# Refining a minibinder against a Deinococcus S1 peptidase

The target is an S1 family peptidase from Deinococcus cellulosilyticus, or possibly one domain of it. The site is a surface of strands and loops that mixes aromatic and aliphatic side chains with acidic ones.

Target sequence: MLSPIANSNIIHRVAKVIWGSGTGTGVFVDYRDTMYFITAYHVVKGIKDGHLLTIMPHTGKEVTVTVRIVCMSPDADYIVFTFDEFAGQLPLANLPVHLDLEFTLTQEALYVGYPKGLVMTGGDGQGIPKTLPLFKQGIISALDSSDPADQFILLDSAGNAGFSGGPIFVVEKQLAAGGGITHLIGIVLANLRDDETGNYLFAYARSIKQITDHLVQDHK

Starting binder: MKRRTREVLAVNRRGRRQLLRLTIDEDGEVYMQVLADDSDIDDVDDDDDGRWVEARGRRHRVARVRRR

This is the structural model for those sequences.
Amino acid sequence: MLSPIANSNIIHRVAKVIWGSGTGTGVFVDYRDTMYFITAYHVVKGIKDGHLLTIMPHTGKEVTVTVRIVCMSPDADYIVFTFDEFAGQLPLANLPVHLDLEFTLTQEALYVGYPKGLVMTGGDGQGIPKTLPLFKQGIISALDSSDPADQFILLDSAGNAGFSGGPIFVVEKQLAAGGGITHLIGIVLANLRDDETGNYLFAYARSIKQITDHLVQDHK
Amino acid sequence: MKRRTREVLAVNRRGRRQLLRLTIDEDGEVYMQVLADDSDIDDVDDDDDGRWVEARGRRHRVARVRRR
């Protein structure tokens, strides 16, 4: 049995997303007293209100949920759901995830996902296999908020296949609290490959501010 | 989805700058080209219209970085 309460706020909020033959990652967030699930649109392309989606949260157990689309932008490659099965539930962790941090270049960021084809399993002493997300760290290499319809972040650490839709966090250190303030700053959309060298240099991410602005505009 | 292109000044974890061109095609795929590495960037200038990067004899408009 996994505790729904975790000190990091991170592991309990991140889930694998399975749609058709594809997989990706998504994140649970609390925003204005509602729990949302956010992922990249291309991970769930073609999904409609009332469809059944398979997710695998930190428990390692696949769960089928009925989606309600709160808002989406195929062009900016994000989609926001609530799930009927989780209606009225509060966030999975005790500490809030903050959505309005202004951050700077070179600040360290952590991003989390369920890579395709990589399975990290183990027993919990009760014969139930678990899968763990993969954590990667990078710095904020670029950010561009000049176009409200296309606000993005680059991280200097490219992710793996399956990270699409997964969250990017900045954790502000608090010495006395024994932890940090966790900020969701974006969701990973793509890895950028240098055409000339073939090297993957950056992750390309949707700024969370664009998504929350859309939520405010649509749900007053 | 419309094809669109942005030029971006990025910094890596070694503190070195790269001037990038990002292209998002009609299918939503994102491509990247490195236009100049740090040693090829001659000037970075802010004016009322934005931030400008001079590299390899060309001037490029990029997003202004606003924080800290």

The binder has 68 residues, so any higher number belongs to the target. Nothing here is measured: the structures are predicted, and each effect on binding is a judgment drawn from the modelled interface. Every variant is made from the best design so far and compared with it.

## The binder's strands and the target surface

A10V+M32V comes out far behind in the prediction, with no reliable placement on the target. In the starting design, binder A10 rests against target S141 and F202, while M32 reaches L192, R193, D194, L201 and F202. Branched valine may crowd the first site or fit poorly in the second, but the effects cannot be separated.

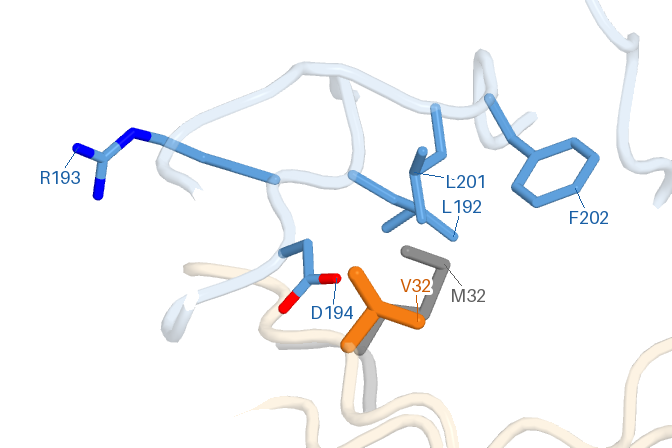
M32V beside target L192, L201 and F202, with the old side chain gray, the new one orange and target residues blue. These views use one predicted model apiece and draw its polar contacts as dashes; only those that persist from model to model count as bonds in the text.

R4A+R6E+R68Q falls behind in the prediction. Binder R4 loses its salt bridge to target D150 and its hydrogen bond to the D75 backbone. At position 6, salt bridges to D144 and D150 give way to a glutamate near those same acids. The likely repulsion seems to outweigh Q68's new hydrogen bond to S145 and its packing against E102 and F103.

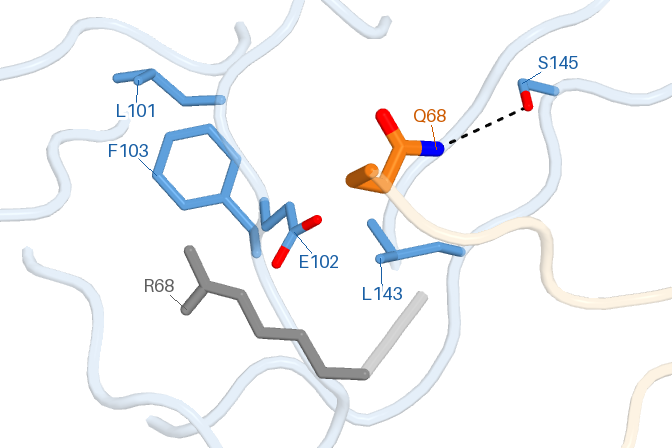
R68Q near target E102, F103 and S145, with the old binder laid onto the new pose.

With V11N+R13D+L22E, the prediction puts the binder far behind and finds no dependable pose. Binder V11 pairs backbone to backbone with target S141, R13 forms a salt bridge with D156, and L22 lies against F152, L192 and Y204. Aspartate at 13 would face another acid, and glutamate at 22 would bring negative charge close to D150, so either could be costly.

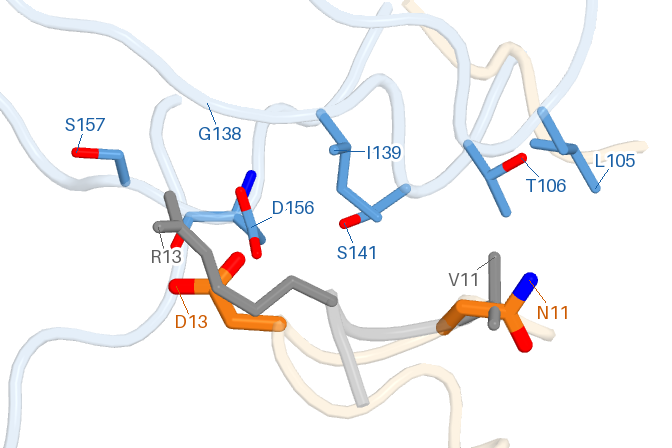
R13D and V11N near target S141 and D156, with the variant laid onto the earlier design's pose.

## Around target D150 and F152

L22R+V65P comes out ahead in the prediction and becomes the best design so far. Like the leucine, binder R22 packs against target F152 and Y204, but it also forms a salt bridge with D150 and a hydrogen bond with Y204. Arginine plausibly suits this spot because its hydrocarbon stem can lie along aromatic rings while its charged tip reaches an acid. P65 loses steady contact with L105, making position 22 the likelier source of the gain.

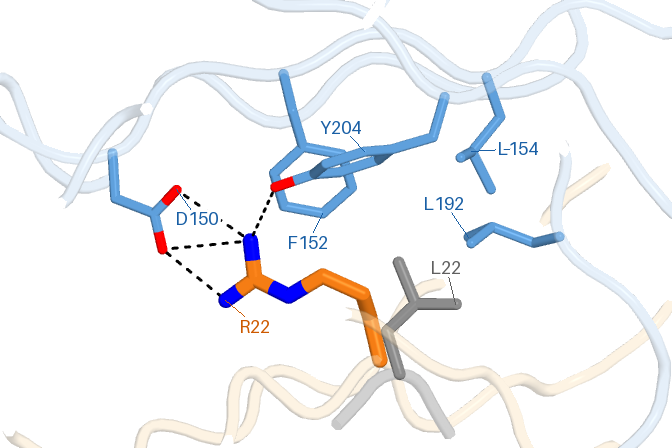
L22R among target D150, F152, L192 and Y204.

V11M+R22L lands behind in the prediction. Binder M11 keeps valine's contacts with target T106 and S141. L22 packs against F152, L154 and Y204 but gives up the D150 salt bridge and the Y204 hydrogen bond. This supports the case for arginine, although the substitution at 11 may contribute.

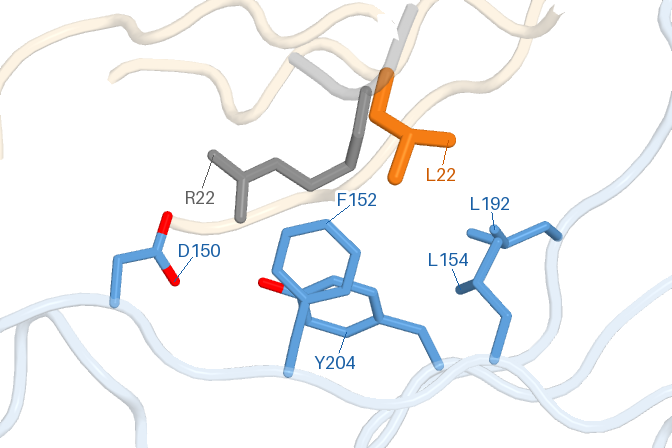
R22L beside target D150, F152, L154 and Y204.

The prediction places R6I+L20M+V34M far behind, without a trustworthy pose. In the best design so far, binder R6 forms salt bridges with target D144, D147 and D150 and a hydrogen bond with S146, none of which an isoleucine side chain can supply. That is the most obvious loss, though L20's packing on F202 may also be disturbed. V34 is only at the edge of the interface.

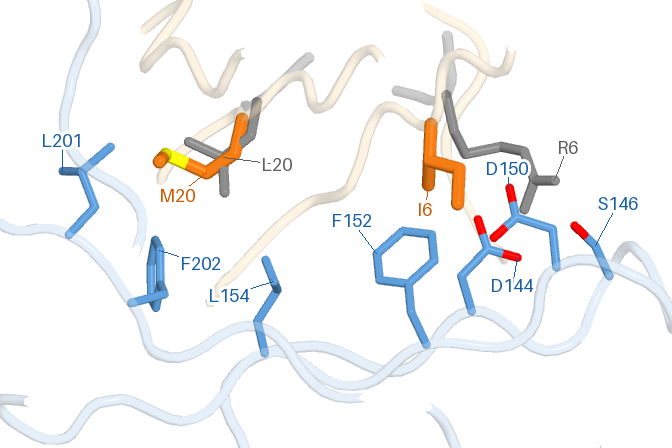
R6I and L20M near target D144, D150 and F202, with the variant laid onto the earlier design's pose.

## The first strand and the margins of the site

N12H+V34R+R66Y also comes out far behind in the prediction, and its position on the target is uncertain. The original binder residues make only glancing contacts: N12 near target S141 and D156, V34 near D194 and L201, and R66 near E102 and F103. These contacts do not explain so large a drop.

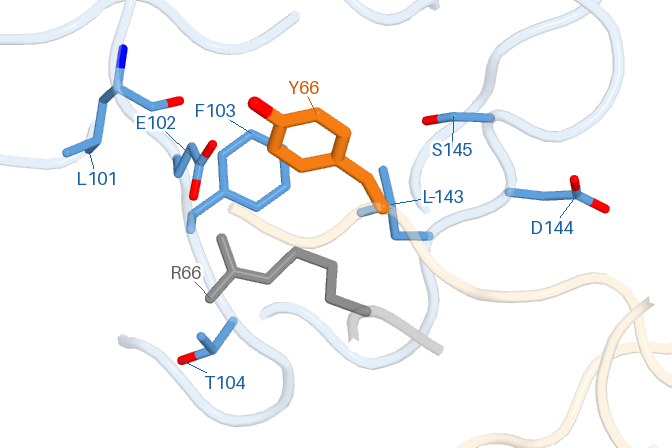
R66Y near target E102 and F103, with the variant laid onto the earlier design's pose.

L9I+V30E leaves the binder far behind in the prediction, with no settled pose. Binder L9 only brushes target S141 and A142, whereas V30 sits against L192 and Y204. Placing a carboxylate against those side chains, partly away from water, is the more probable cost.

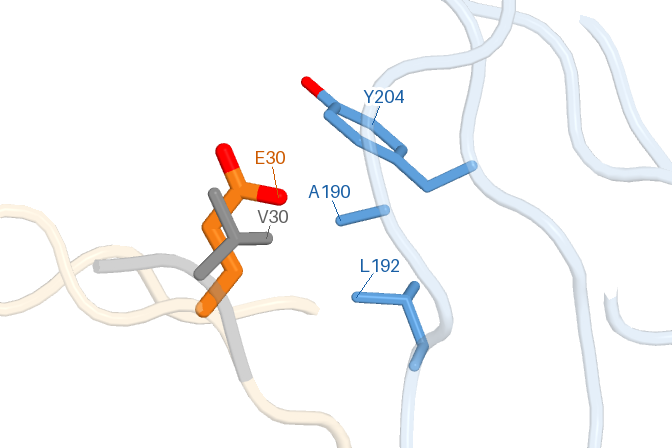
V30E beside target A190, L192 and Y204.

For R4I+V8T+R13S, the predicted result is far behind and the placement unreliable. Binder R4 had a hydrogen bond to the target's D75 backbone, and V8 lay at the fringe of A142 and L154. R13 packed on I139 and hydrogen-bonded to the backbones of Q137 and D156. Serine is probably too short to span that region, though it is not tested alone.

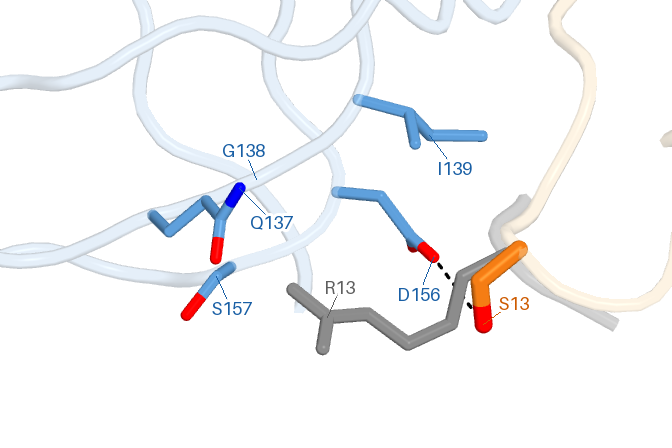
R13S near target Q137, I139 and D156.

L9T+Y31H comes out behind in the prediction. Binder T9 grazes target S141 and A142 just as leucine did, and H31 stays near D195 while losing tyrosine's faint contact with L192. Elsewhere, R4's hydrogen bond to D75 disappears. These small shifts offer no clear explanation.

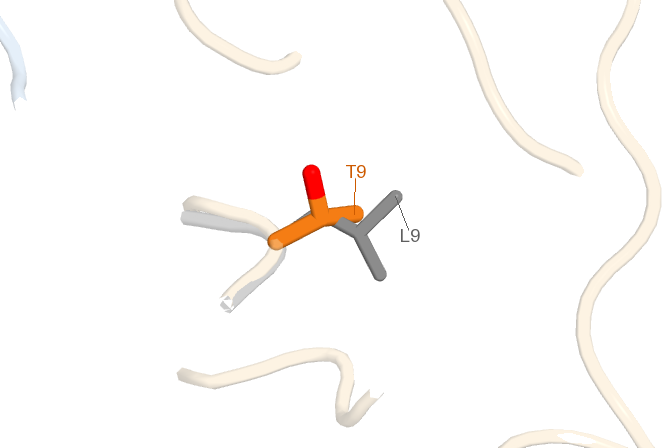
L9T, with no target residue close enough to be drawn.

R13H+A63R trails the best design so far in the prediction. Binder H13 still hydrogen-bonds to target D156 but no longer reaches Q137 or I139, again suggesting that arginine's length matters. Position 63 also changes partners, from D144 to S146, and may share the cost.

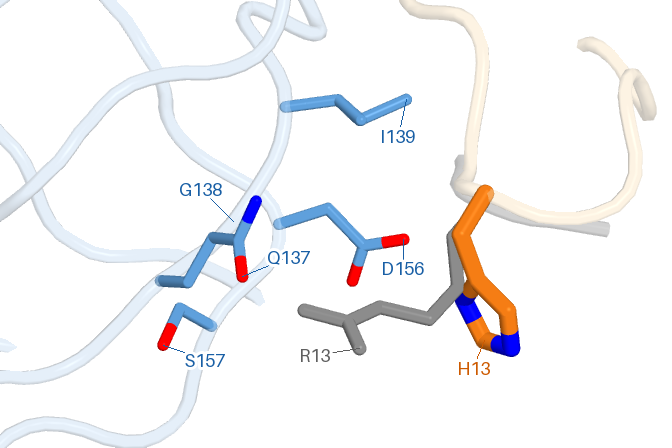
R13H beside target Q137, I139 and D156.

## Along target L192 and its neighbors

V8Y+I24R+M32K drops far behind in the prediction, and no convincing pose emerges. Binder M32 had been packed against target L154 and L192, where lysine would introduce a charge among nonpolar groups. V8 and I24 had little contact with the target, but their larger replacements could crowd the interface or disturb the binder's fold.

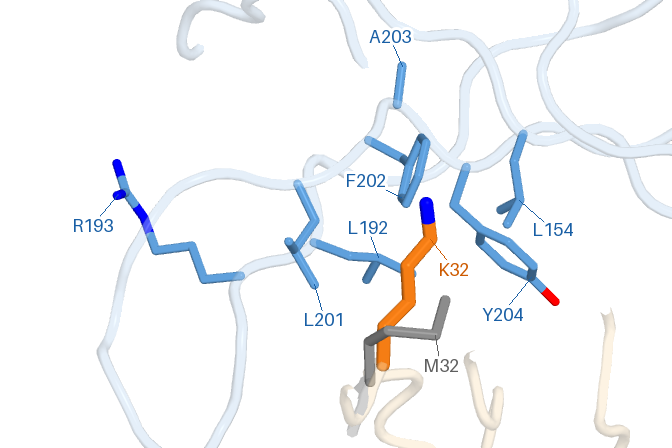
M32K near target L154, L192 and R193, with the variant laid onto the earlier design's pose.

The prediction likewise sets V11P+M32F+V34K far behind, with the binder's placement in doubt. Proline has no backbone NH, so at binder position 11 it could disrupt the strand pairing with target S141. Phenylalanine may also be too bulky for M32's place against L154 and L192, while V34 had little contact to lose.

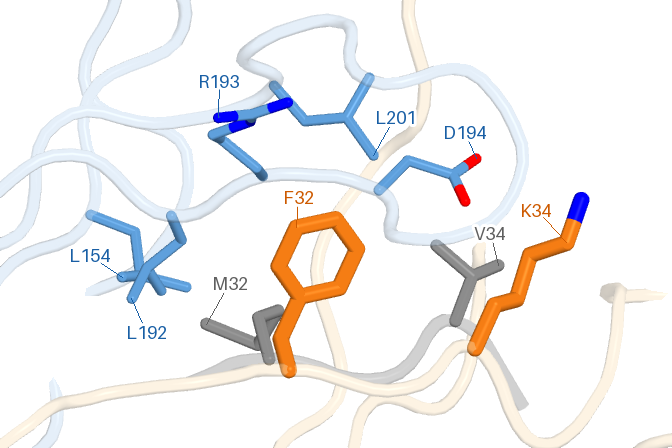
M32F and V34K near target L154, L192, D194 and L201.

R4Q+R22Q+V30M comes out far behind in the prediction. Binder Q4 loses the bond to target D75. Q22 packs on L192 and Y204 but lacks the D150 salt bridge, and R6 loses its links to D144 and S146. M30 adds packing on A190, and both M30 and M32 gain backbone hydrogen bonds with R193. These additions apparently cannot offset the losses around the acidic loop.

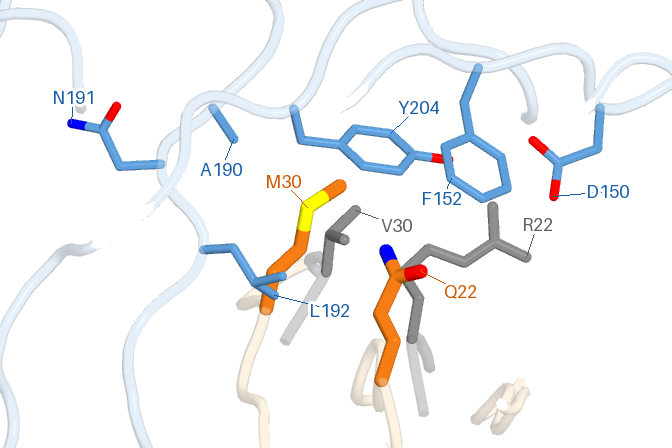
V30M and R22Q among target D150, A190, L192 and Y204.

L9F+N12K+A63S ends up far behind in the prediction, lacking a credible pose. Binder L9 and N12 only skim the target around S141, and A63 rests on D144. Larger side chains on either side of V11 might upset its strand pairing, but the contacts leave the cause open.

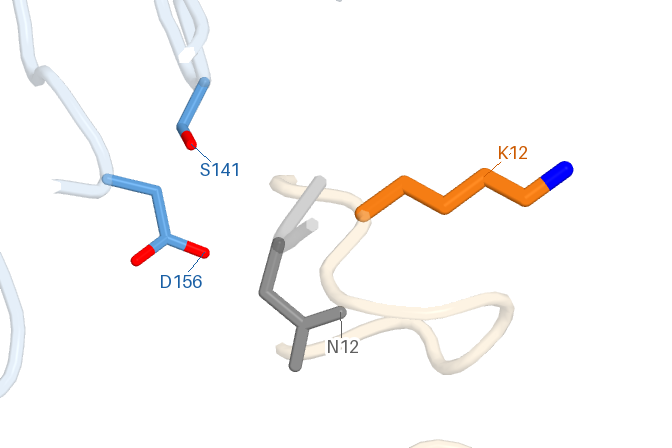
N12K near target S141 and D156, with the variant laid onto the earlier design's pose.

V30T+R66E comes out about level in the prediction and is not carried forward. Threonine has nearly valine's shape, and binder T30 keeps the packing on target L192 and Y204. E66 gives up only faint contacts with E102 and F103. Position 30 thus appears to accept a hydroxyl group on a compact side chain.

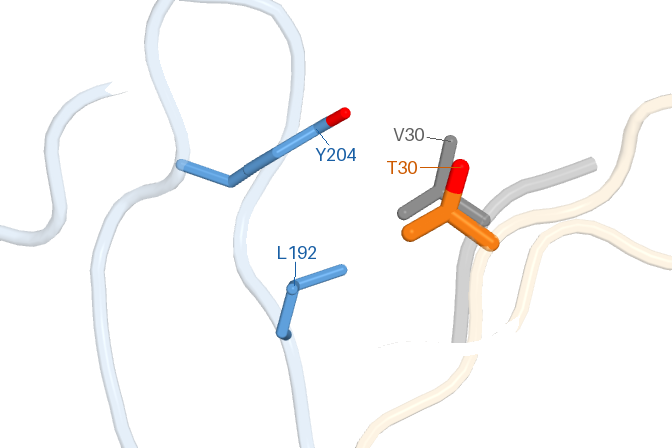
V30T beside target L192 and Y204.

R4Y+M32A+Q33R moves ahead in the prediction and is the new best design so far. Binder A32 still touches target L192 and now forms backbone hydrogen bonds with R193 and D195, perhaps because a small side chain lets the backbones approach. Where Q33 hardly reached D195, R33 forms salt bridges with D195 and E196. Y4 gives up the D75 hydrogen bond, which therefore seems dispensable. Positions 32 and 33 both offer plausible gains, and neither is tested alone.

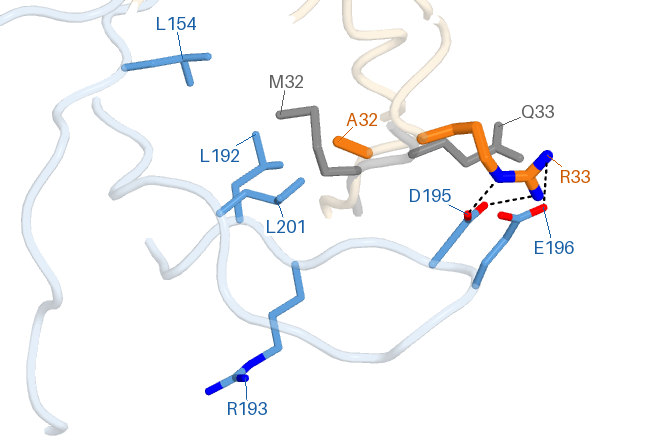
M32A and Q33R beside target L192, R193, D195 and E196.

Y4T+Q18L+R67H comes out ahead in the prediction, and these substitutions are kept too. Binder L18 packs on target F202, which glutamine only grazed, and a nonpolar side chain is a natural partner for that ring. T4 has no lasting target contact and H67 remains on the periphery near E102, so position 18 is the likeliest contributor.

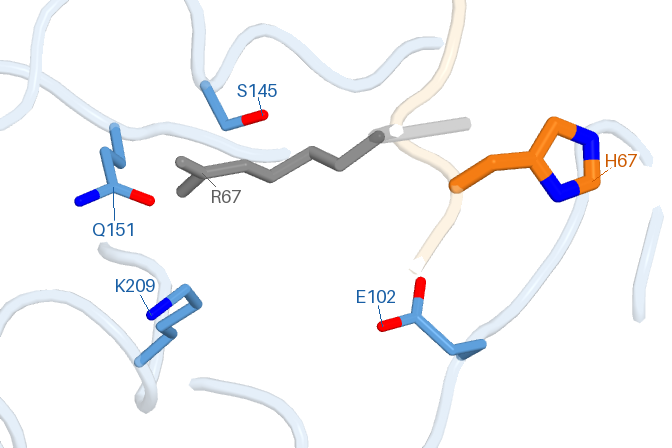
R67H near target E102 and S145.

## The whole interface

The best design overall carries R4T+Q18L+L22R+M32A+Q33R+V65P+R67H. It comes out far ahead of the start in the prediction, with a confidently modelled interface.

Final binder: MKRTTREVLAVNRRGRRLLLRRTIDEDGEVYARVLADDSDIDDVDDDDDGRWVEARGRRHRVARPRHR

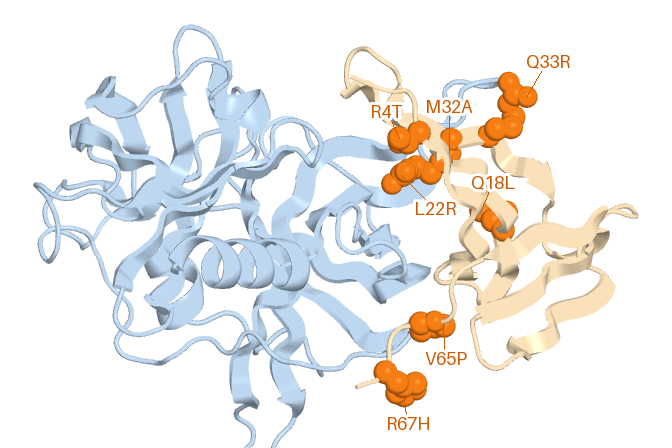
The final complex, with the target pale blue, the binder pale orange and side chains that differ from the start as orange spheres.

The predictions favor long, positive side chains facing the target's acids. Binder R6 meets D144, D147 and D150, R13 meets D156, and R33 meets D195 and E196. R22 reaches D150 while lying against F152 and Y204.

They also favor nonpolar cover for target F202, supplied by binder A10, L18 and L20, and a compact valine or threonine at position 30 against Y204. Backbone pairing holds binder V11 to target S141 and A32 to R193 and D195, which argues for a free backbone NH at 11 and a small residue at 32. Position 4 appears to need no target contact.

Variants fare worse in the predictions when they replace the arginines at 6, 13 or 22, put a charge at 30 or 32, or introduce proline at 11. Because substitutions always come in groups, these preferences are inferences, and whether any of the designs really binds remains unknown.